Interviewer: The target is a TfoX N-terminal domain-containing protein: MTPDDLFDAIADELASTGVTTGAMFGKRSLHAHGKAVACLKDHELAFRLGRDTPAHHDALQLPGAHLFDPSGKGRPFKDWVAVPDAHAAAWPELAETARDTA

The starting minibinder is: LNQAILNIAREMKPYVSPTEASMLRAMIYLKERVIRAVRRARRAGNRRAYRAARRHLRRLRRTLVRFFRTYPRVFRRLIRKFGGGRAIRAIR

In silico complex, binder last:
């Protein structure tokens, strides 16, 4: 079972609510209301949660979670939290939250 | 129903990595939700929603079956412990 398998399952779950799949920085992404709300990079799913929200704060407390830095050059997206697949159990609800935040 | 998901995840824990266990919990959670969506669409007579939810459920089941084929001894223990039908329904 891979991160891509879970991404596909989450995308299918959210499709009935208008969430679509797309690309962001050459990586697979979820989109709500024309905006990217999640991005799959390596073994992490990053979520657009908004930097001053409880969901953003709580997601950052997960071990190994960090602000999403797709370039790797120390310029993270402050509204986005990257969550490692070690915490994939949290991914479905975080994706819903990101959809709703958009 | 949540307890059935947690029971399966607990039984798998000695045989899988922490990451695999976390992914399995996510997949089982999504399976529970899509089963409810199939039931809702059927009750509402909504053929489009029903077909979409059924396609999603089939894809989830295929992924879960592929995962458990990697662990055939654990799968047999689940069938025996929970009486074949429950273990299959929990996975399928």
């Amino acid at each position: 079972m891979t991160p891509d398998d879970l991404f596909d399952a989450i995308a299918d779950e959210l499709a009935s609510t208008g969430v679509t799949t797309g690309a962001m920085f050459g990586k697979r992404s979820l989109h709500a209301h024309g905006k990217a709300v999640a991005c799959l990079k390596d073994h992490e799913l990053a979520f657009r949660l908004g930097r001053d929200t409880p969901a953003h704060h709580d997601a950052l407390q997960l071990p190994g979670a960090h602000l999403f830095d797709p370039s790797g050059k120390g310029r993270p997206f402050k509204d986005w939290v990257a969550v490692p697949d070690a915490h994939a159990a949290a991914w479905p609800e975080l994706a819903e939250t990101a959809r709703d935040t958009a | 129903l949540n307890q059935a998901i947690l029971n399966i995840a607990r039984e798998m824990k000695p045989y899988v990595s922490p990451t695999e266990a976390s992914m399995l919990r996510a997949m089982i959670y999504l399976k529970e939700r899509v089963i409810r969506a199939v039931r809702r669409a059927r009750r509402a007579g909504n053929r489009r929603a029903y077909r979409a939810a059924r396609r999603h459920l089939r894809r989830l089941r295929r992924t879960l079956v592929r995962f458990f084929r990697t662990y055939p001894r654990v799968f047999r223990r689940l069938i025996r412990k929970f009486g074949g039908g429950r273990a299959i329904r929990a996975i399928r």

All structures and outcomes here are computed predictions, not measurements.

What happens with S22→D and R25→W? Binder S22 hydrogen-bonds to the backbone of target A86, A88 and A89, and R25 rests against that same A89.

Designer: The variant ranks far worse than the start, which remains our template, the design we build on. D22 bonds only to target A89, which W25 merely grazes. Aspartate probably cannot replace serine as a hydrogen-bond donor, though either replacement could be responsible.

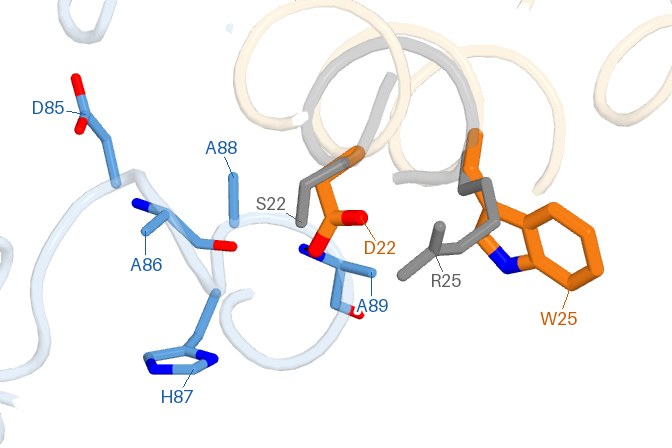
S22→D and R25→W beside target A86, A88 and A89, with old side chains gray, new ones orange and target residues blue. Only one of the repeated predictions is pictured each time, with dashes for its possible hydrogen bonds; a bond that most other predictions lack is treated as absent in the text.

Interviewer: And T19→I with M27→L? T19 touches target D85 and A86; M27 touches target M1, L6 and A9.

Designer: That is a predicted loss. I19 keeps both partners, but L27 misses target A9. Leucine's shorter reach may matter, although its effect isn't isolated.

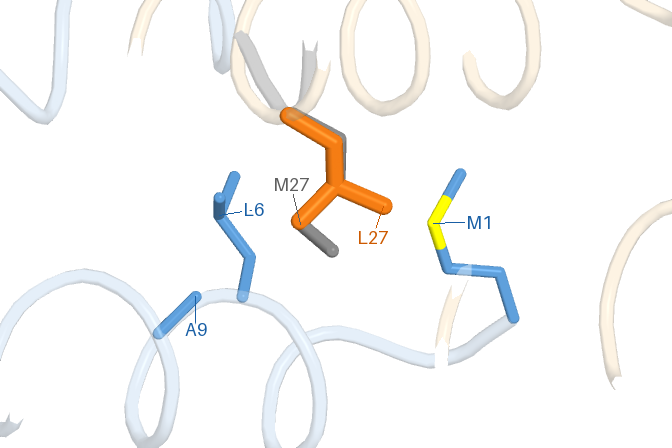
M27→L with target M1, L6 and A9.

Interviewer: Suppose the backbone-bonding serine gets S22→N, alongside I35→V, which has no steady target contact?

Designer: Computed binding goes down sharply. N22 bonds only to target A86, while binder T19 and R25 lose target A86 and A89, respectively. Asparagine can donate hydrogen bonds, but may be too large here.

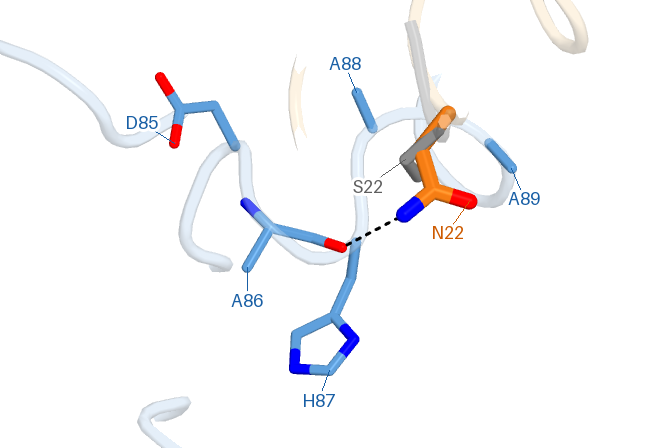
S22→N near target A86, A88 and A89.

Interviewer: What about A26→M and A87→E? Binder A26, on helix 2, touches target L6 and P92; binder A87 makes no lasting contact.

Designer: This ranks better, and both replacements enter the template. M26 keeps those partners and adds target I10, A88 and A89. Binder M23 trades target T2 and P3 for L6, and binder Y29 loses its hydrogen bond to target E93. Methionine plausibly fills a hydrophobic hollow, though E87 may contribute.

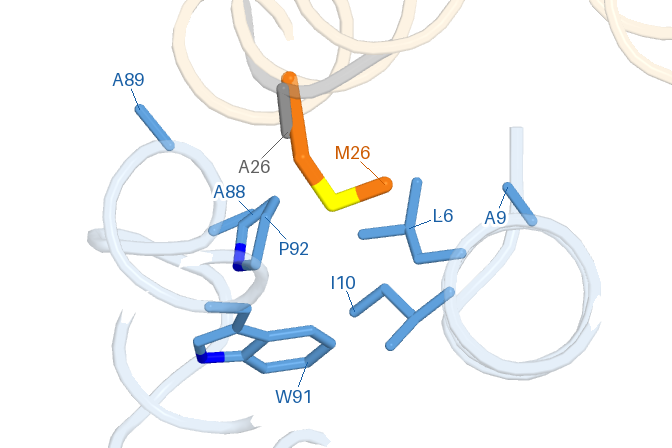
A26→M among target L6, I10, A88, A89 and P92.

Interviewer: Binder R33 forms salt bridges with target E13 and E96. How does R33→M fare?

Designer: It is predicted to bind far worse, and the binder cannot be placed reliably. The two glutamates probably need a positively charged partner.

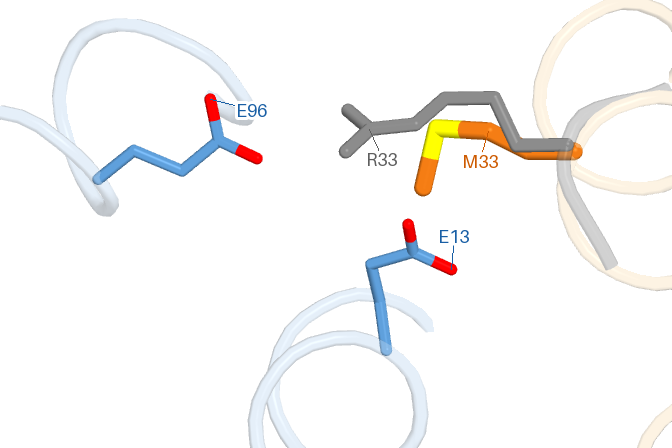
R33→M overlaid on the template's pose, with target E13 and E96.

Interviewer: What do S22→F and M27→V do? The serine bonds to the target's backbone, and the methionine meets target M1, L6 and A9.

Designer: They bring a large predicted loss, with no dependable pose. A phenyl ring likely crowds the serine's site, and valine may also fall short.

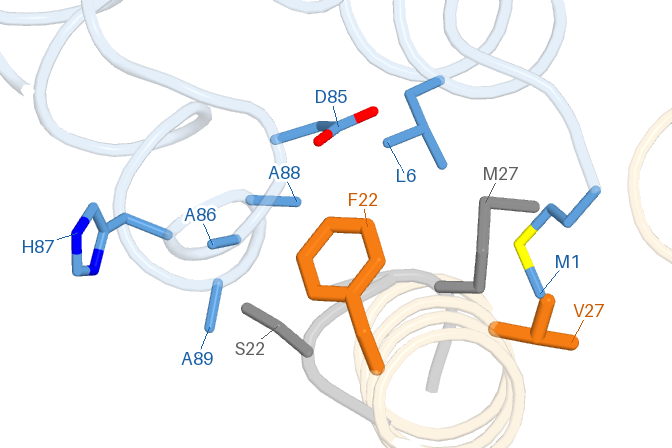
S22→F and M27→V overlaid on the template's pose, near target M1, L6, A86 and A89.

Interviewer: On binder helix 3, F67 lies against target M1. What about F67→M?

Designer: It ranks far worse. M67 still touches target M1, and binder Y29 regains its bond to target E93, so the contacts don't explain it. Perhaps the rigid ring supports the packing better.

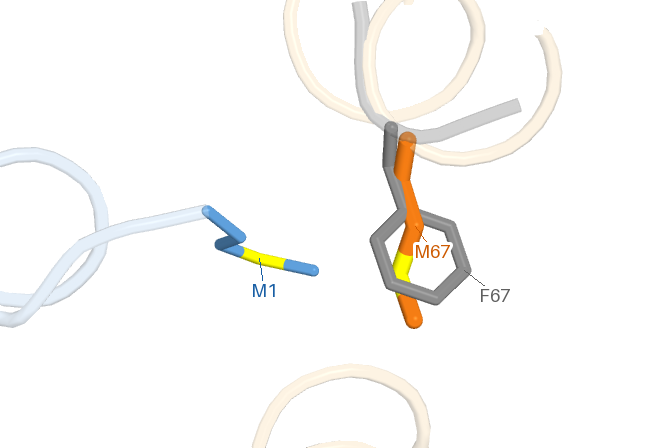
F67→M beside target M1.

Interviewer: And P18→G with R25→A? P18 has no steady partner, while R25 leans on target A89.

Designer: Computed binding goes down. G18 just brushes target A86, and A25 loses the arginine's contact. Either that loss or glycine's flexibility in the helix could be the cause.

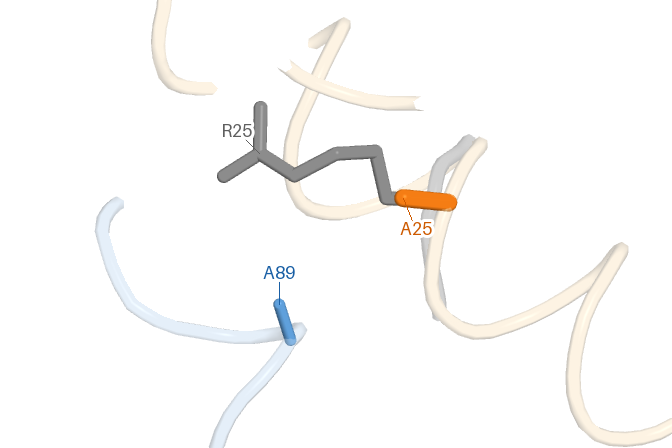
R25→A beside target A89.

Interviewer: What if R25→A comes with L30→A? L30 nestles among target A9, I10, E13 and P92.

Designer: The pair is predicted to impair binding severely, leaving the pose uncertain. The drop exceeds that of the other R25→A variant, suggesting that leucine's hydrophobic bulk matters, without isolating it.

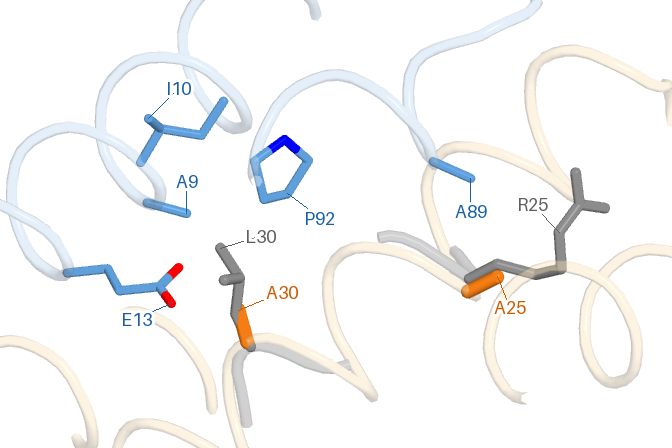
L30→A and R25→A with target A9, I10, E13, A89 and P92.

Interviewer: Take R33→G and F67→K, changing the partners of the target's glutamate pair and its M1. What follows?

Designer: A large predicted loss, without a trustworthy arrangement. Glycine cannot form salt bridges and lysine lacks the ring, so both may hurt, as single replacements at these positions do.

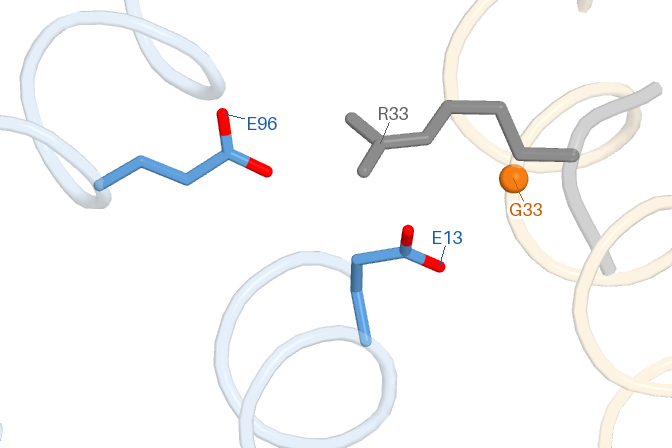
R33→G overlaid on the template's pose, with target E13 and E96.

Interviewer: Binder M26 reaches target L6, I10, A88, A89 and P92. How does M26→V compare?

Designer: It ranks far worse. V26 retains all but target I10; binder R25 also loses target A89, and binder H56 a hydrogen bond to target E13. Short, branched valine probably fills the hollow poorly and suits a helix less.

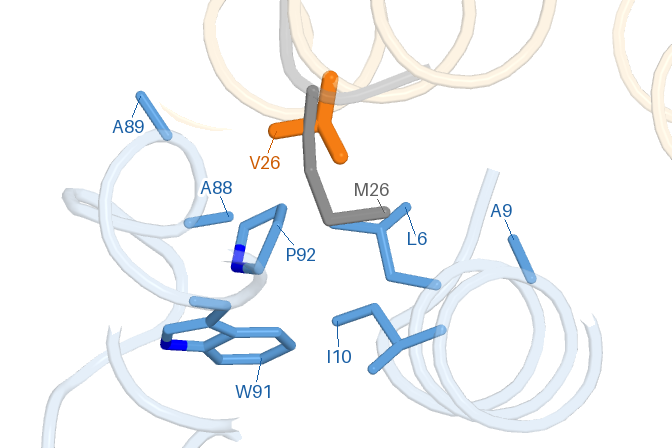
M26→V among target L6, I10, A88, A89 and P92.

Interviewer: And M26→L in that hollow, with S22→L at the backbone-bonding site?

Designer: Computed binding goes down steeply, and no reliable pose emerges. Losing the small hydroxyl could be enough, so this says little about leucine at 26 alone.

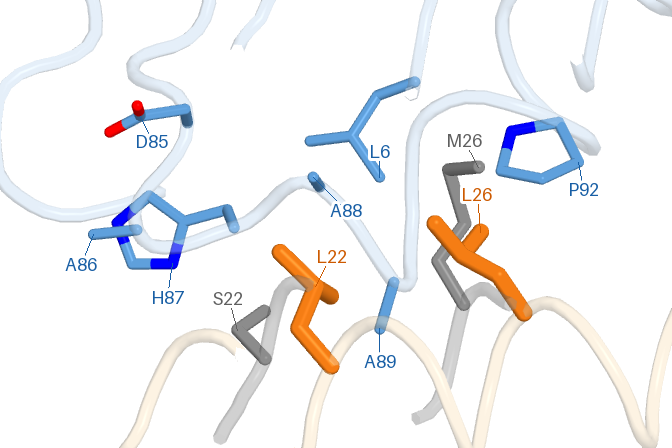
M26→L and S22→L near target L6, A86, A88, A89 and P92.

Interviewer: T70, on binder helix 3, has no steady target contact. What does T70→S do?

Designer: It is predicted to improve binding, and joins the template. S70 has no steady partner either, while binder M27 loses target L6 and A9, and binder L30 loses target I10. The contacts leave this gain unexplained.

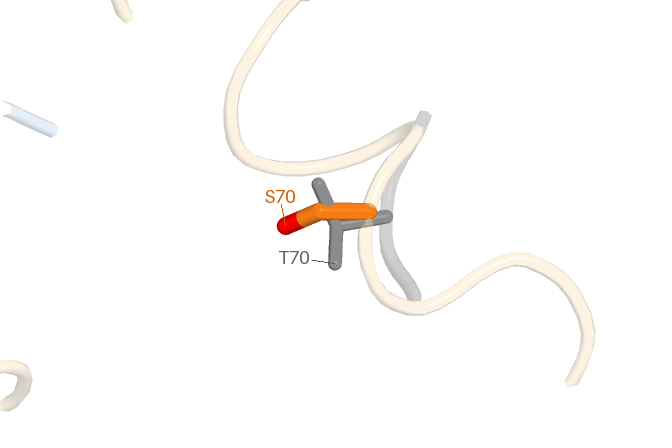
T70→S, with no target residue close enough to draw.

Interviewer: What about R33→N, at the salt bridges to target E13 and E96?

Designer: That variant is predicted to bind far worse. N33 hydrogen-bonds to target E13 alone. Binder M27 and L30 recover their lost contacts, but binder H56 stops bonding to target E13, and S22 loses its main-chain bond to target A89. A short, neutral amide apparently cannot serve both glutamates.

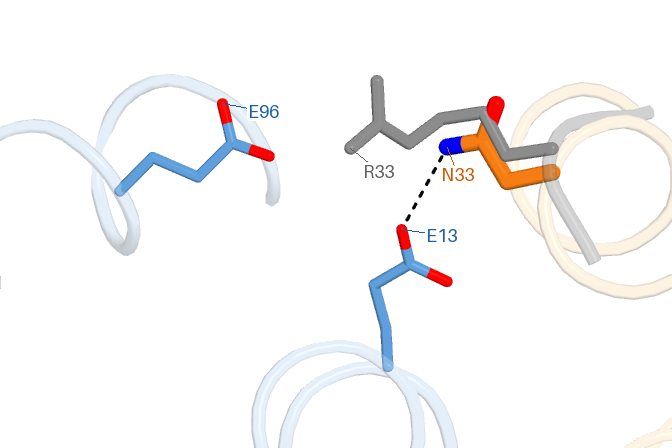
R33→N with target E13 and E96.

Interviewer: And M23→Q with E32→Q? M23 touches target M1, L6 and D85; E32 has no regular partner.

Designer: Computed binding is about level, so the template stays. Q23 still touches target M1 and L6, and hydrogen-bonds to D85 and the M1 backbone. Those bonds may offset the cost of burying a polar group.

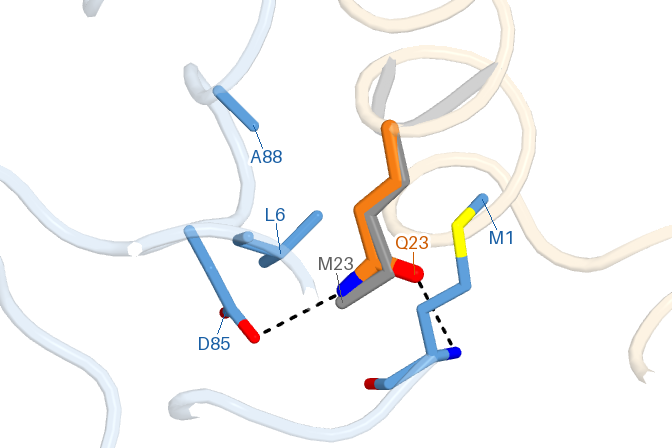
M23→Q among target M1, L6, D85 and A88.

Interviewer: Binder R59 makes a salt bridge with target D12. What comes of R59→L?

Designer: A large predicted loss, with the binder's placement unresolved. Leucine cannot pair with aspartate, which suggests this bridge helps anchor helix 3.

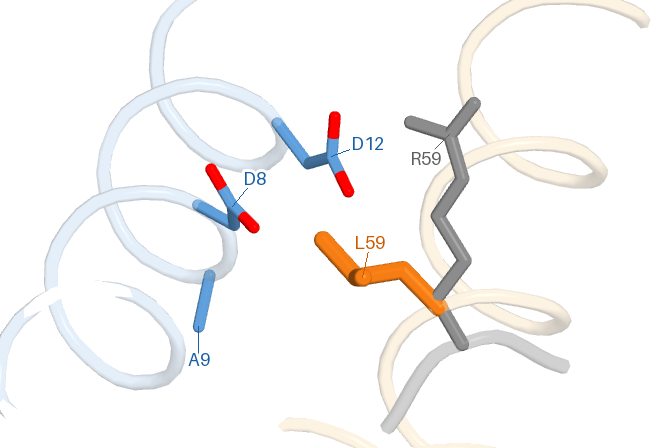
R59→L overlaid on the template's pose, with target D8, A9 and D12.

Interviewer: How about M23→V, where methionine meets target M1, L6 and D85?

Designer: It ranks far worse. V23 keeps the first two but misses D85, while binder L24 and T63 lose target M1 and D5, respectively. Since glutamine is tolerated, length seems more important here than hydrophobicity.

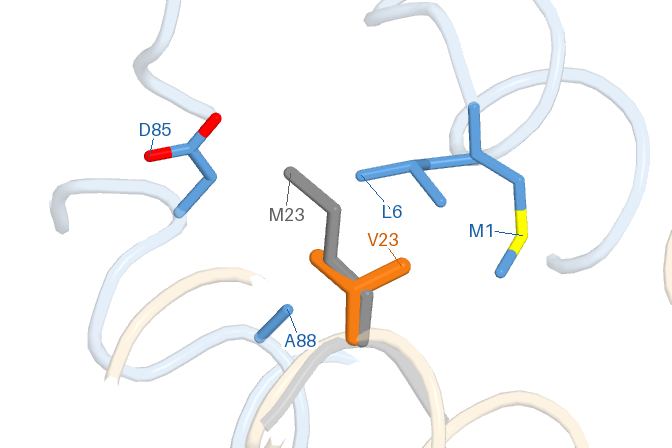
M23→V among target M1, L6, D85 and A88.

Interviewer: What of M27→L with R33→Y? M27 now touches only target M1, and R33 bridges target E13 and E96.

Designer: They are predicted to impair binding greatly. The binder docks differently, with Y33 against target M1, T2, P3, L6, D85 and A88, hydrogen-bonding to D85, and L27 out of steady contact. Losing the salt bridges may release the original orientation.

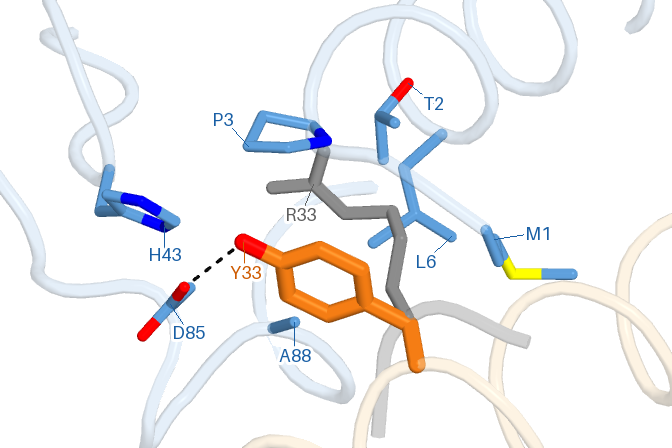
R33→Y near target M1, P3, L6 and D85, with the template overlaid on the variant's pose.

Interviewer: And R59→N with T63→Y? R59 pairs with target D12, and T63 sits against target M1 and D5.

Designer: Computed binding goes far down. The pose shifts, neither new residue holds a contact, binder T19 loses target D85 and A86, and S22 loses its bond to target A86. Lost charge and added bulk could both contribute.

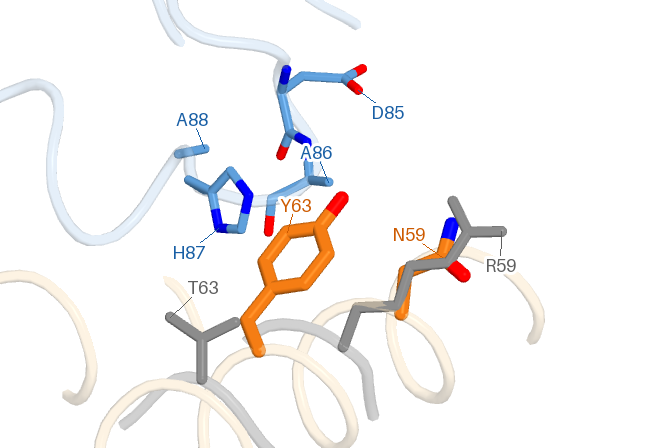
T63→Y and R59→N with target D85 through A88, the template overlaid on the variant's pose.

Interviewer: Which design ranks best overall?

Designer: The one carrying A26→M, A87→E and T70→S. It ranks far better than the start, with a confidently predicted interface: LNQAILNIAREMKPYVSPTEASMLRMMIYLKERVIRAVRRARRAGNRRAYRAARRHLRRLRRTLVRFFRSYPRVFRRLIRKFGGGREIRAIR

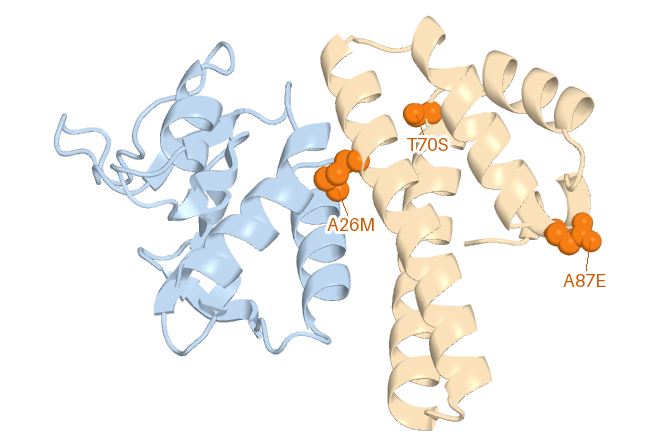
The final complex, target pale blue and binder pale orange, with side chains that differ from the start as orange spheres.

Interviewer: What does this target want from a binder?

Designer: The predictions favor two helices presenting hydrophobic packing beside positive charges. Binder R33 pairs with target E13 and E96, and R59 with target D12. Binder R66 bridges to target D5 and H56 bonds to target E13, though no variant tests either.

For packing, they favor a long, flexible methionine at binder position 26, reaching target I10, phenylalanine at 67 against target M1, and probably leucine at 30. Position 23 appears to need the length of methionine or glutamine. At 22, small serine seems best suited to the target's backbone around A86 to A89, although every replacement there comes with another.

They argue against neutralizing R33 or R59, enlarging S22, giving up the ring at 67, or putting valine at 23 or 26.